Side-chain chemistry of an antibody interface with a DUF4224 domain-containing protein

The site on this DUF4224 domain-containing protein posed a problem of mixed chemistry. Its helices and loops placed leucine and isoleucine beside amides and charged groups, so a binder had to cover nonpolar surface without depriving polar atoms of partners. All structures and outcomes described here were computed, and none was measured in a laboratory.

The target sequence was: MSNETPGALTFQDLQQITGYQRRSDVEKALISQGVRMFRGRCGPWTTLVLINHAGGIRAPNTERYDSDIL

The starting antibody Fv was: VH: EVQLVQSGAEVKKPGESLKISCKGSGYTFTNHLIGWVRQMPGKGLEWMGDIDPNNDLKTYSEKFKVQVTISADKSISTAYLQWSSLKASDTAMYYCARGAPLRNLLNFRLLVYWGQGTLVTVSS VL: DIVMTQTPLSLSVTPGQPASISCRSSQSLVNILGDTNLHWYLQKPGQSPQLLIYKVSNRASGVPDRFSGSGSGTDFTLKISRVEAEDVGVYYCSQSLKVPVTFGQGTKVEIK

A model of the two together, with the target as the first chain:
Amino acid sequence: MSNETPGALTFQDLQQITGYQRRSDVEKALISQGVRMFRGRCGPWTTLVLINHAGGIRAPNTERYDSDIL
Amino acid sequence: EVQLVQSGAEVKKPGESLKISCKGSGYTFTNHLIGWVRQMPGKGLEWMGDIDPNNDLKTYSEKFKVQVTISADKSISTAYLQWSSLKASDTAMYYCARGAPLRNLLNFRLLVYWGQGTLVTVSS
Amino acid sequence: DIVMTQTPLSLSVTPGQPASISCRSSQSLVNILGDTNLHWYLQKPGQSPQLLIYKVSNRASGVPDRFSGSGSGTDFTLKISRVEAEDVGVYYCSQSLKVPVTFGQGTKVEIK
Repeated sequence: MSNETPGALTFQDLQQITGYQRRSDVEKALISQGVRMFRGRCGPWTTLVLINHAGGIRAPNTERYDSDIL
Repeated sequence: EVQLVQSGAEVKKPGESLKISCKGSGYTFTNHLIGWVRQMPGKGLEWMGDIDPNNDLKTYSEKFKVQVTISADKSISTAYLQWSSLKASDTAMYYCARGAPLRNLLNFRLLVYWGQGTLVTVSS
Repeated sequence: DIVMTQTPLSLSVTPGQPASISCRSSQSLVNILGDTNLHWYLQKPGQSPQLLIYKVSNRASGVPDRFSGSGSGTDFTLKISRVEAEDVGVYYCSQSLKVPVTFGQGTKVEIK
């Protein structure tokens, strides 16, 4: 139900993605990667758009170049 | 050229402490995780955990969480794996490996480049 | 934890013949962007593992085109179109979708 919002990533989604469990650790990971977040009552959350924007790869990330692992 | 150079082989006795190192070069050290992987003699690969050298965030496999400490010193581009009290069952090859770029939030734990390994032998 | 299961665990191949290694995951490896975080490594005798294929089908730099990967969801295959002597070693599939990162048991490939 809550995951039906397109592109939204809940705190639980971010725990899975980052592998960090504590709220402060997840927030620190997002900050260090330049990902903007919203600080909600149930923990930080963000969107796919904000993740892609922080990567500085709005255009090239969709092409899956070898640079994605360099 | 990306390189991960690990410290040399160690022969230790049970109860002794040990800290092994992994020095990265040829890339920006703080842009990637360093992970540690154990390979027991004749066995497969086991991910132990990793560290983000920029902010010191660490993740451990539950199996290794209380057995080792992972750390890094970004000023010398070096990550460490350490034991406070070795056991004979810690005898294994230990690899460090560099992740994909941290900015790739959905893929940064892909292990791309590997060190040469550090053989740790623990016996009486 | 996502369990990765490889078959066969050992493979003896005549030089020049094809080889195929299967990997199954206990959960889908597809992330929220539609990428599949399944990778293959080769560990040659006495060497460190090396990345062979990432995200199912992308060959790492320097990997010959006789190596190809395919699959989706939970079922994946690594194929070697014509096995050469230098391809001997243990092949591992791995997932990086969820912590802990996990590996298959390994498939030892040797020349018959």

Numbering ran sequentially along each chain. Binder residues are marked HC (heavy chain) or LC (light chain), and unmarked residues belong to the target. Initially, CDR-H3 contacted Ile17, Thr18, Gln33, Ile51 and the target's C-terminal tail, CDR-H2 lay against Tyr20 and the helix bearing Lys28, and CDR-L1 met Leu9 and Leu48. Each step modified the best design so far, termed the template, and was compared with it.

In the first step, LC I32L gave a complex predicted to form about as readily as before. This CDR-L1 side chain kept its contact with Leu9 and exchanged Leu48 for Ile17, apparently an even trade between nonpolar neighbors. The template was unchanged.

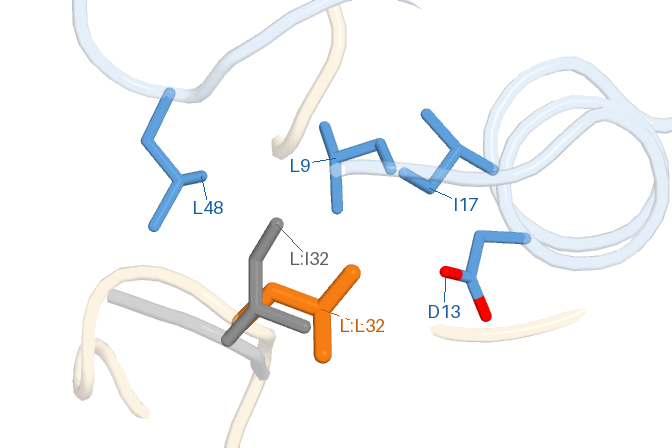
LC I32L, with the old side chain in gray, the new one in orange, and target Leu9, Asp13, Ile17 and Leu48 in blue. Dashes in these pictures mark polar contacts in a single prediction; the text follows the consensus of the predictions, so the two can differ.

For HC R103I with HC L106W, both in CDR-H3, the predicted change in binding was an increase. HC Arg103 had only grazed the target, whereas isoleucine packed against Gln33, Ala54 and Gly55 and made a backbone hydrogen bond to Gln33. HC Leu106 had reached only Ile17, but in the shifted pose tryptophan also covered Leu48 and Ile51. Its broad ring plausibly suited this aliphatic patch, although either edit could have contributed. Both entered the template.

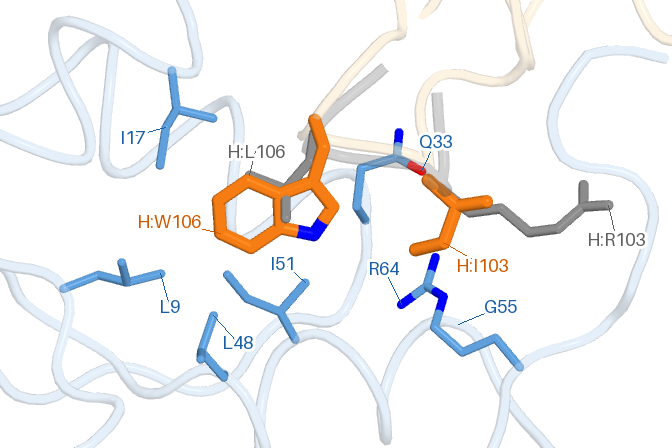
HC R103I and HC L106W, with target Ile17, Gln33, Leu48, Ile51 and Gly55.

With HC L57Y in place, predicted binding fell sharply. The CDR-H2 leucine had nestled among Tyr20, Asp25, Lys28 and Ala29, and the tyrosine variant could not be placed reliably on the target. The space may have been too tight for a long, rigid phenol. Leucine was retained.

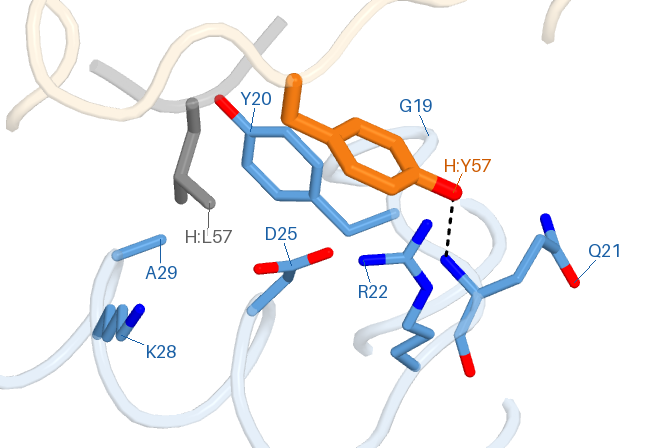
HC L57Y, with target Tyr20, Asp25, Lys28 and Ala29.

After HC L102P and HC W106L, the complex was predicted to form less readily. Proline gave up most of the leucine's contact with Gln33, and removing the tryptophan left that position touching only Ile17. The pose shifted, and HC Asn55 lost Lys28 and Ser32. The result was consistent with a role for the indole, though proline may also have distorted CDR-H3. Neither edit was kept.

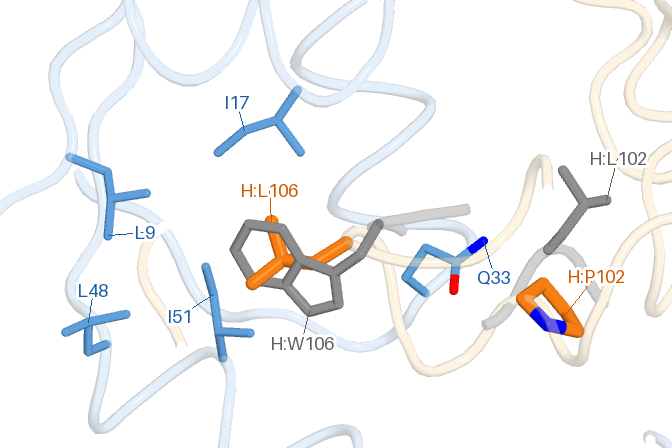
HC W106L and HC L102P, with target Ile17, Gln33, Leu48 and Ile51.

The computed effect of HC N55W was a decrease in binding. The CDR-H2 asparagine had rested against Lys28 and hydrogen-bonded to Ser32. Tryptophan preserved both interactions, reached Ile31 and bonded to the Lys28 backbone. However, the binder moved, separating HC Leu57 from Ala29 and breaking the backbone bond from HC Ile103 to Gln33. Accommodating the ring seemingly cost more than it returned, and the edit was discarded.

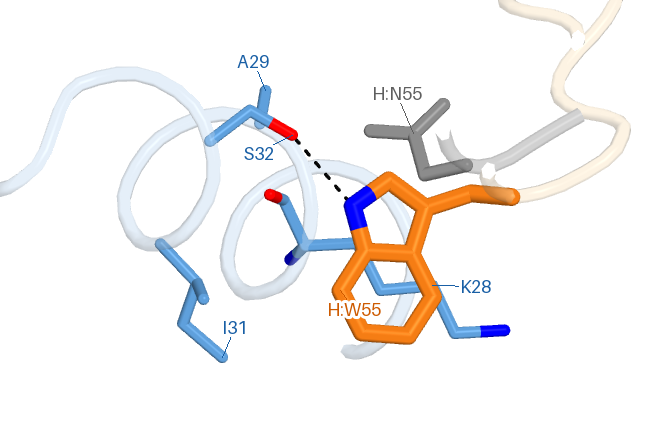
HC N55W, with target Lys28, Ala29, Ile31 and Ser32.

With HC I103R and LC I32F in place, predicted binding rose. The restored arginine kept the backbone bond to Gln33 and formed a salt bridge with Asp68. LC Ile32 had touched Leu9 and Asp13, and phenylalanine extended that footprint to Gln16 and Ile17, probably because its flat ring spanned more of the helix. HC Trp106 also gained a hydrogen bond to Asn52. Both edits were carried forward, their separate contributions unresolved.

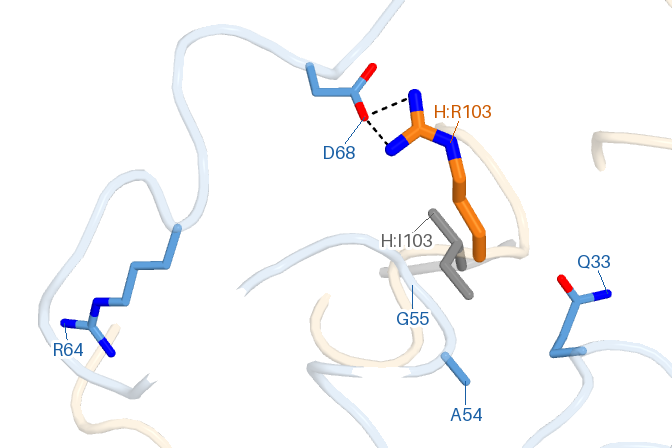
HC I103R, with target Gln33, Ala54, Gly55 and Asp68.

When the template underwent HC L102K and HC R109Y, the complex was expected to form far less readily. Within CDR-H3, HC Leu102 had only brushed Gln33, while HC Arg109 had hydrogen-bonded to the Thr18 backbone. Loss of that bond was a possible cause, but no dependable pose emerged to show it. The pair was dropped.

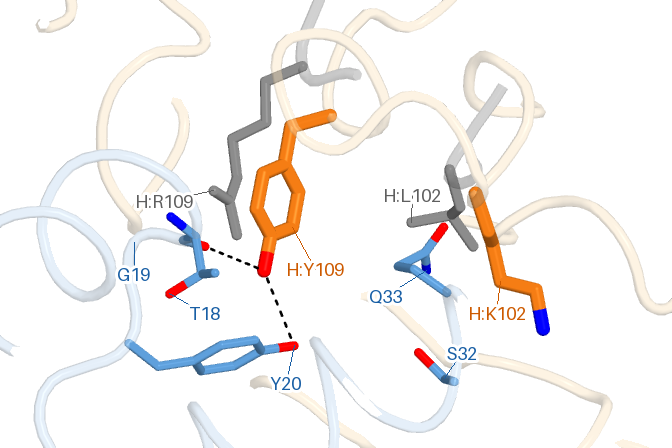
HC R109Y and HC L102K, with target Thr18, Gly19, Ser32 and Gln33.

For HC L102F alone, the modelled change in binding was a decrease. Phenylalanine lay more fully against Gln33 than leucine had, but HC Asn104 and HC Trp106 lost their contacts with Tyr65. Extra bulk beside a polar residue may have unsettled the rest of the loop, and leucine stayed.

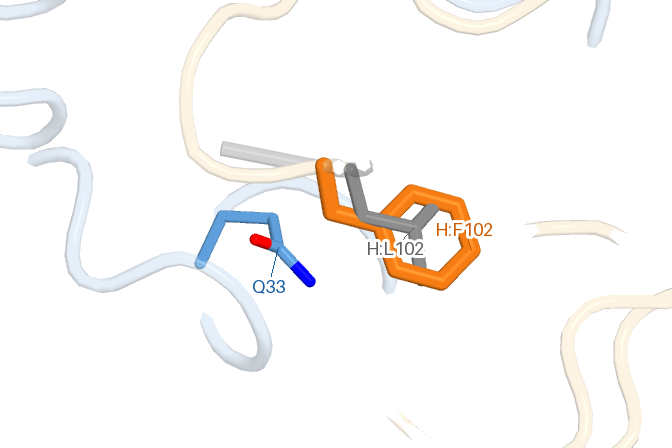
HC L102F, with target Gln33.

With HC N55D and LC D35L in place, predicted binding dropped steeply. HC Asn55 had engaged Lys28 and Ser32, and LC Asp35 in CDR-L1 had scarcely reached Tyr65. Aspartate might seem suited to a nearby lysine, but it lacks the amide's hydrogen-bond donor. Without a reliable pose, neither that explanation nor the leucine's role could be assessed, and the template stood.

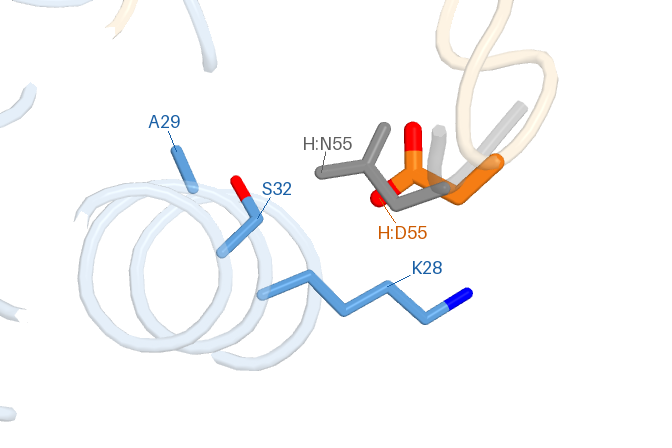
HC N55D, with target Lys28, Ala29 and Ser32.

The next step, HC N55Q with HC R109K, gave a complex predicted to form far less readily. The longer glutamine still touched Lys28 and Ser32 but no longer hydrogen-bonded to the serine, while lysine preserved the bond to the Thr18 backbone. Contacts around Gln33 and Tyr65 also rearranged. Polar geometry thus appeared to matter beyond chemical class, though neither edit could be singled out. Both were rejected.

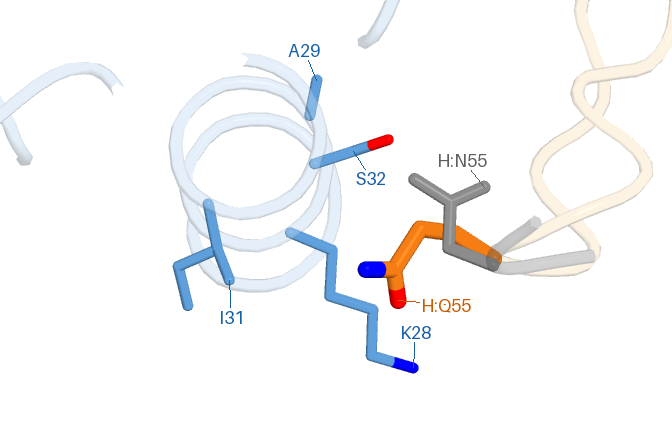
HC N55Q, with target Lys28, Ile31 and Ser32.

The predicted effect of HC R109N with LC D35L was a large decrease in binding. No trustworthy pose was obtained. Asparagine may have been too short to reach Thr18 as arginine had, but the loss of the LC carboxylate near Tyr65 confounded that reading. Neither edit was adopted.

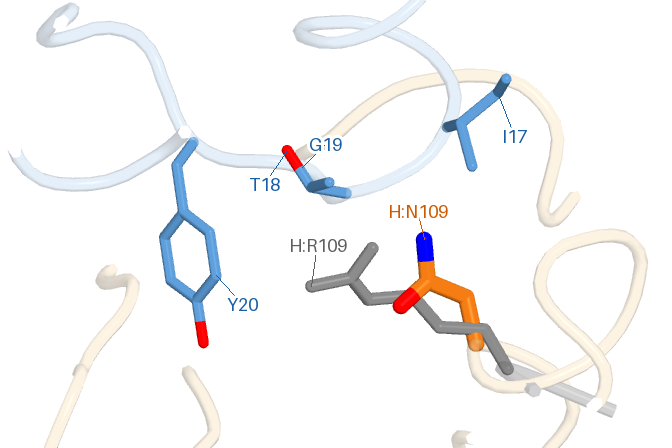
HC R109N, with target Ile17, Thr18, Gly19 and Tyr20.

With HC Y113R and LC V99L in place, computed binding fell. The tyrosine at the end of CDR-H3 had lain against Leu70, whereas arginine found no lasting partner, perhaps because its charge suited that nonpolar neighbor poorly. In CDR-L3, leucine met Gly19 just as valine had. Hydrogen bonds to Ser32 and Gln33 were lost elsewhere, and the template was retained.

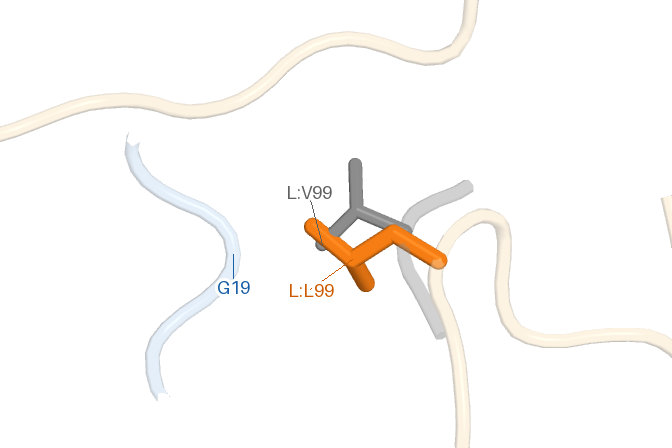
LC V99L, with target Gly19.

After LC L33N, the complex was predicted to form more readily. The CDR-L1 leucine had packed against Tyr65, while asparagine only skimmed Leu48. LC Tyr54 gained contact with Leu70, but HC Arg98 and HC Trp106 lost hydrogen bonds to the tail. These contacts did not explain the improvement, although a small amide might suit a partly exposed position better than leucine. The edit joined the template.

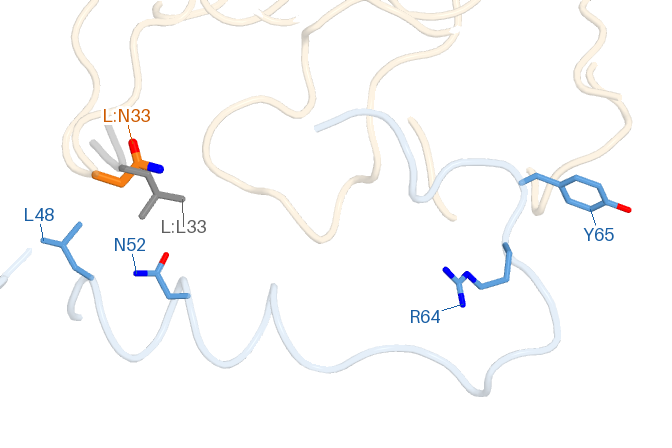
LC L33N, with target Leu48, Asn52, Arg64 and Tyr65.

For HC T59F with HC R103W, the expected change in binding was a decrease. In CDR-H2, phenylalanine settled against Gly19, which threonine had hardly reached. Tryptophan spread across Gly55, Arg58, Ala59 and Pro60, but the backbone bond to Gln33 disappeared, as did the bond from HC Asn55 to Ser32. Added packing apparently failed to repay these polar losses, and the pair was set aside.

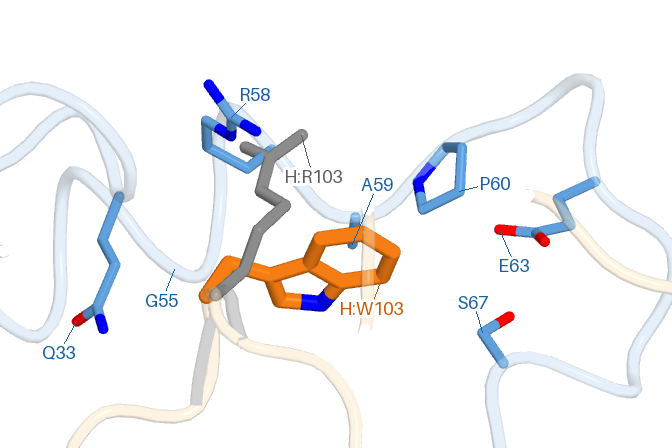
HC R103W, with target Gln33, Gly55, Arg58, Ala59 and Pro60.

With HC L102S in place, predicted binding stayed about level. Serine, like leucine, made only glancing contact with Gln33, suggesting that this position needed no hydrophobic bulk. The template kept its leucine.

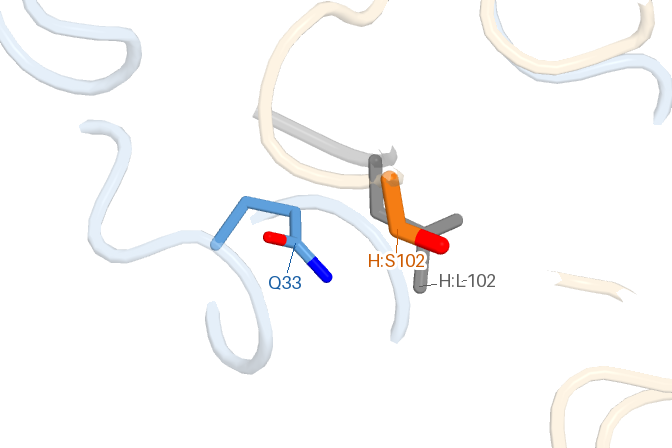
HC L102S, with target Gln33.

Following HC R109H and LC F32R, the complex was expected to form about as readily as before. Histidine maintained the bond to the Thr18 backbone. In a shifted pose, LC Arg32 kept Leu9 and traded the ring's packing against Gln16 and Ile17 for a salt bridge with Asp13 and a hydrogen bond to the Ala8 backbone. Polar gains may have balanced the lost packing, or the edits may have offset each other. Neither was carried forward.

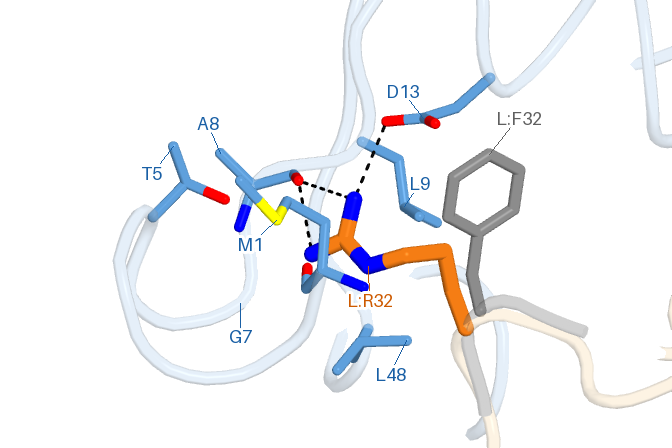
LC F32R, with target Ala8, Leu9 and Asp13.

For HC K58E, essentially no change in binding was predicted. Both side chains lay at the fringe of Tyr20, so this CDR-H2 position was probably too peripheral for charge reversal to matter. The template remained as it was.

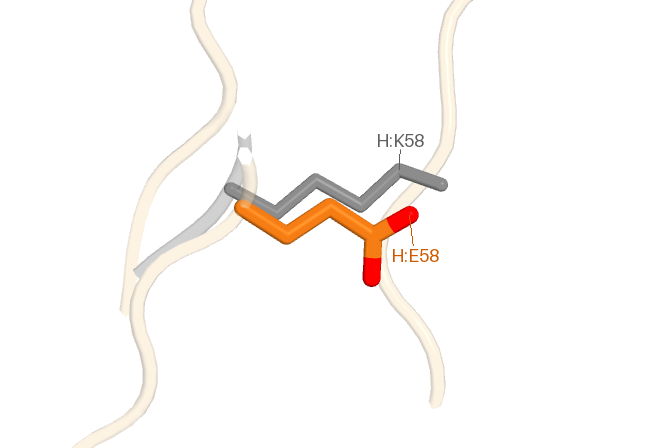
HC K58E, with no target residue near enough to be drawn.

With HC R109N and LC Y54F in place, modelled binding fell sharply. Asparagine lost the bond to Thr18 and made no stable contact in its place. The LC framework ring, now without its hydroxyl, moved from Leu70 to Ile69, and HC Arg103 lost its backbone bond to Gln33. Insufficient reach at HC position 109 was again plausible but unproven, and both edits were discarded.

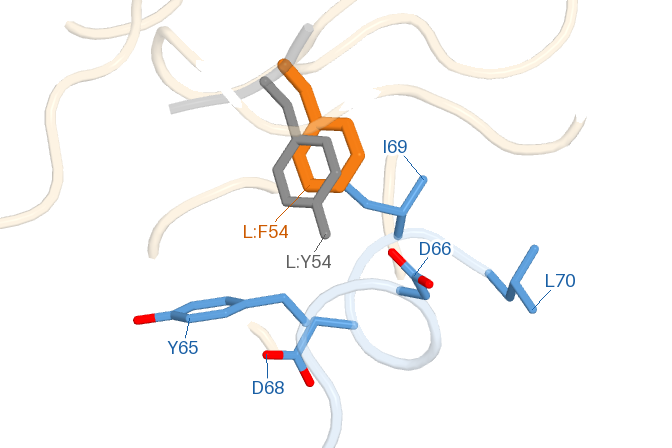
LC Y54F, with target Asp66, Ile69 and Leu70.

The best design overall carried HC L106W, LC I32F and LC L33N, with HC Arg103 restored. It was predicted to bind far better than the starting Fv, through a confidently modelled interface.

Its sequence was: VH: EVQLVQSGAEVKKPGESLKISCKGSGYTFTNHLIGWVRQMPGKGLEWMGDIDPNNDLKTYSEKFKVQVTISADKSISTAYLQWSSLKASDTAMYYCARGAPLRNLWNFRLLVYWGQGTLVTVSS VL: DIVMTQTPLSLSVTPGQPASISCRSSQSLVNFNGDTNLHWYLQKPGQSPQLLIYKVSNRASGVPDRFSGSGSGTDFTLKISRVEAEDVGVYYCSQSLKVPVTFGQGTKVEIK

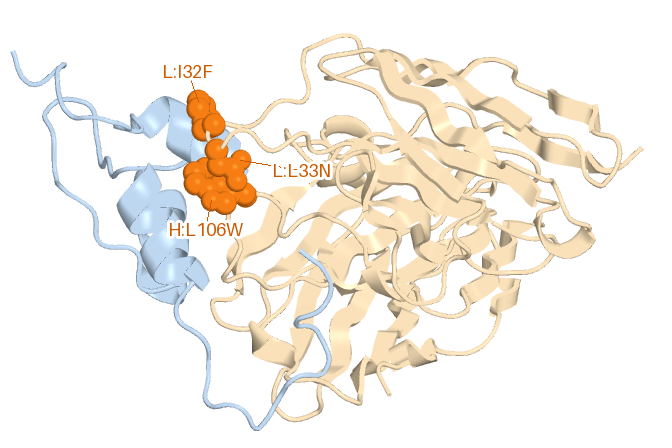
The final complex, with the target in pale blue, the binder in pale orange and side chains differing from the start as orange spheres.

Taken together, the predictions favored aromatic cover around Ile17, with HC Trp106 extending to Leu48, Ile51 and Asn52, and LC Phe32 to Leu9, Asp13 and Gln16. Each arrived alongside another edit, and arginine was tolerated at LC position 32 in one pairing. Single edits supported asparagine over leucine at LC position 33 and leucine over tyrosine at HC position 57. HC Leu105 on Ile51, HC Phe108 on Thr18, LC Tyr54 on Leu70, LC Lys98 on Gln16 and LC Val99 on Gly19 completed the packing.

The predictions also favored preserving hydrogen bonds from the short amide of HC Asn55 to Ser32, from the HC Arg103 backbone to Gln33, and from HC position 109 to the Thr18 backbone. Arginine, and possibly histidine, served in that last role, although the bond alone did not guarantee a good outcome. They disfavored large aromatics at HC positions 55, 57 and 102 and, more generally, new packing obtained at the expense of the bonds to Ser32 and Gln33.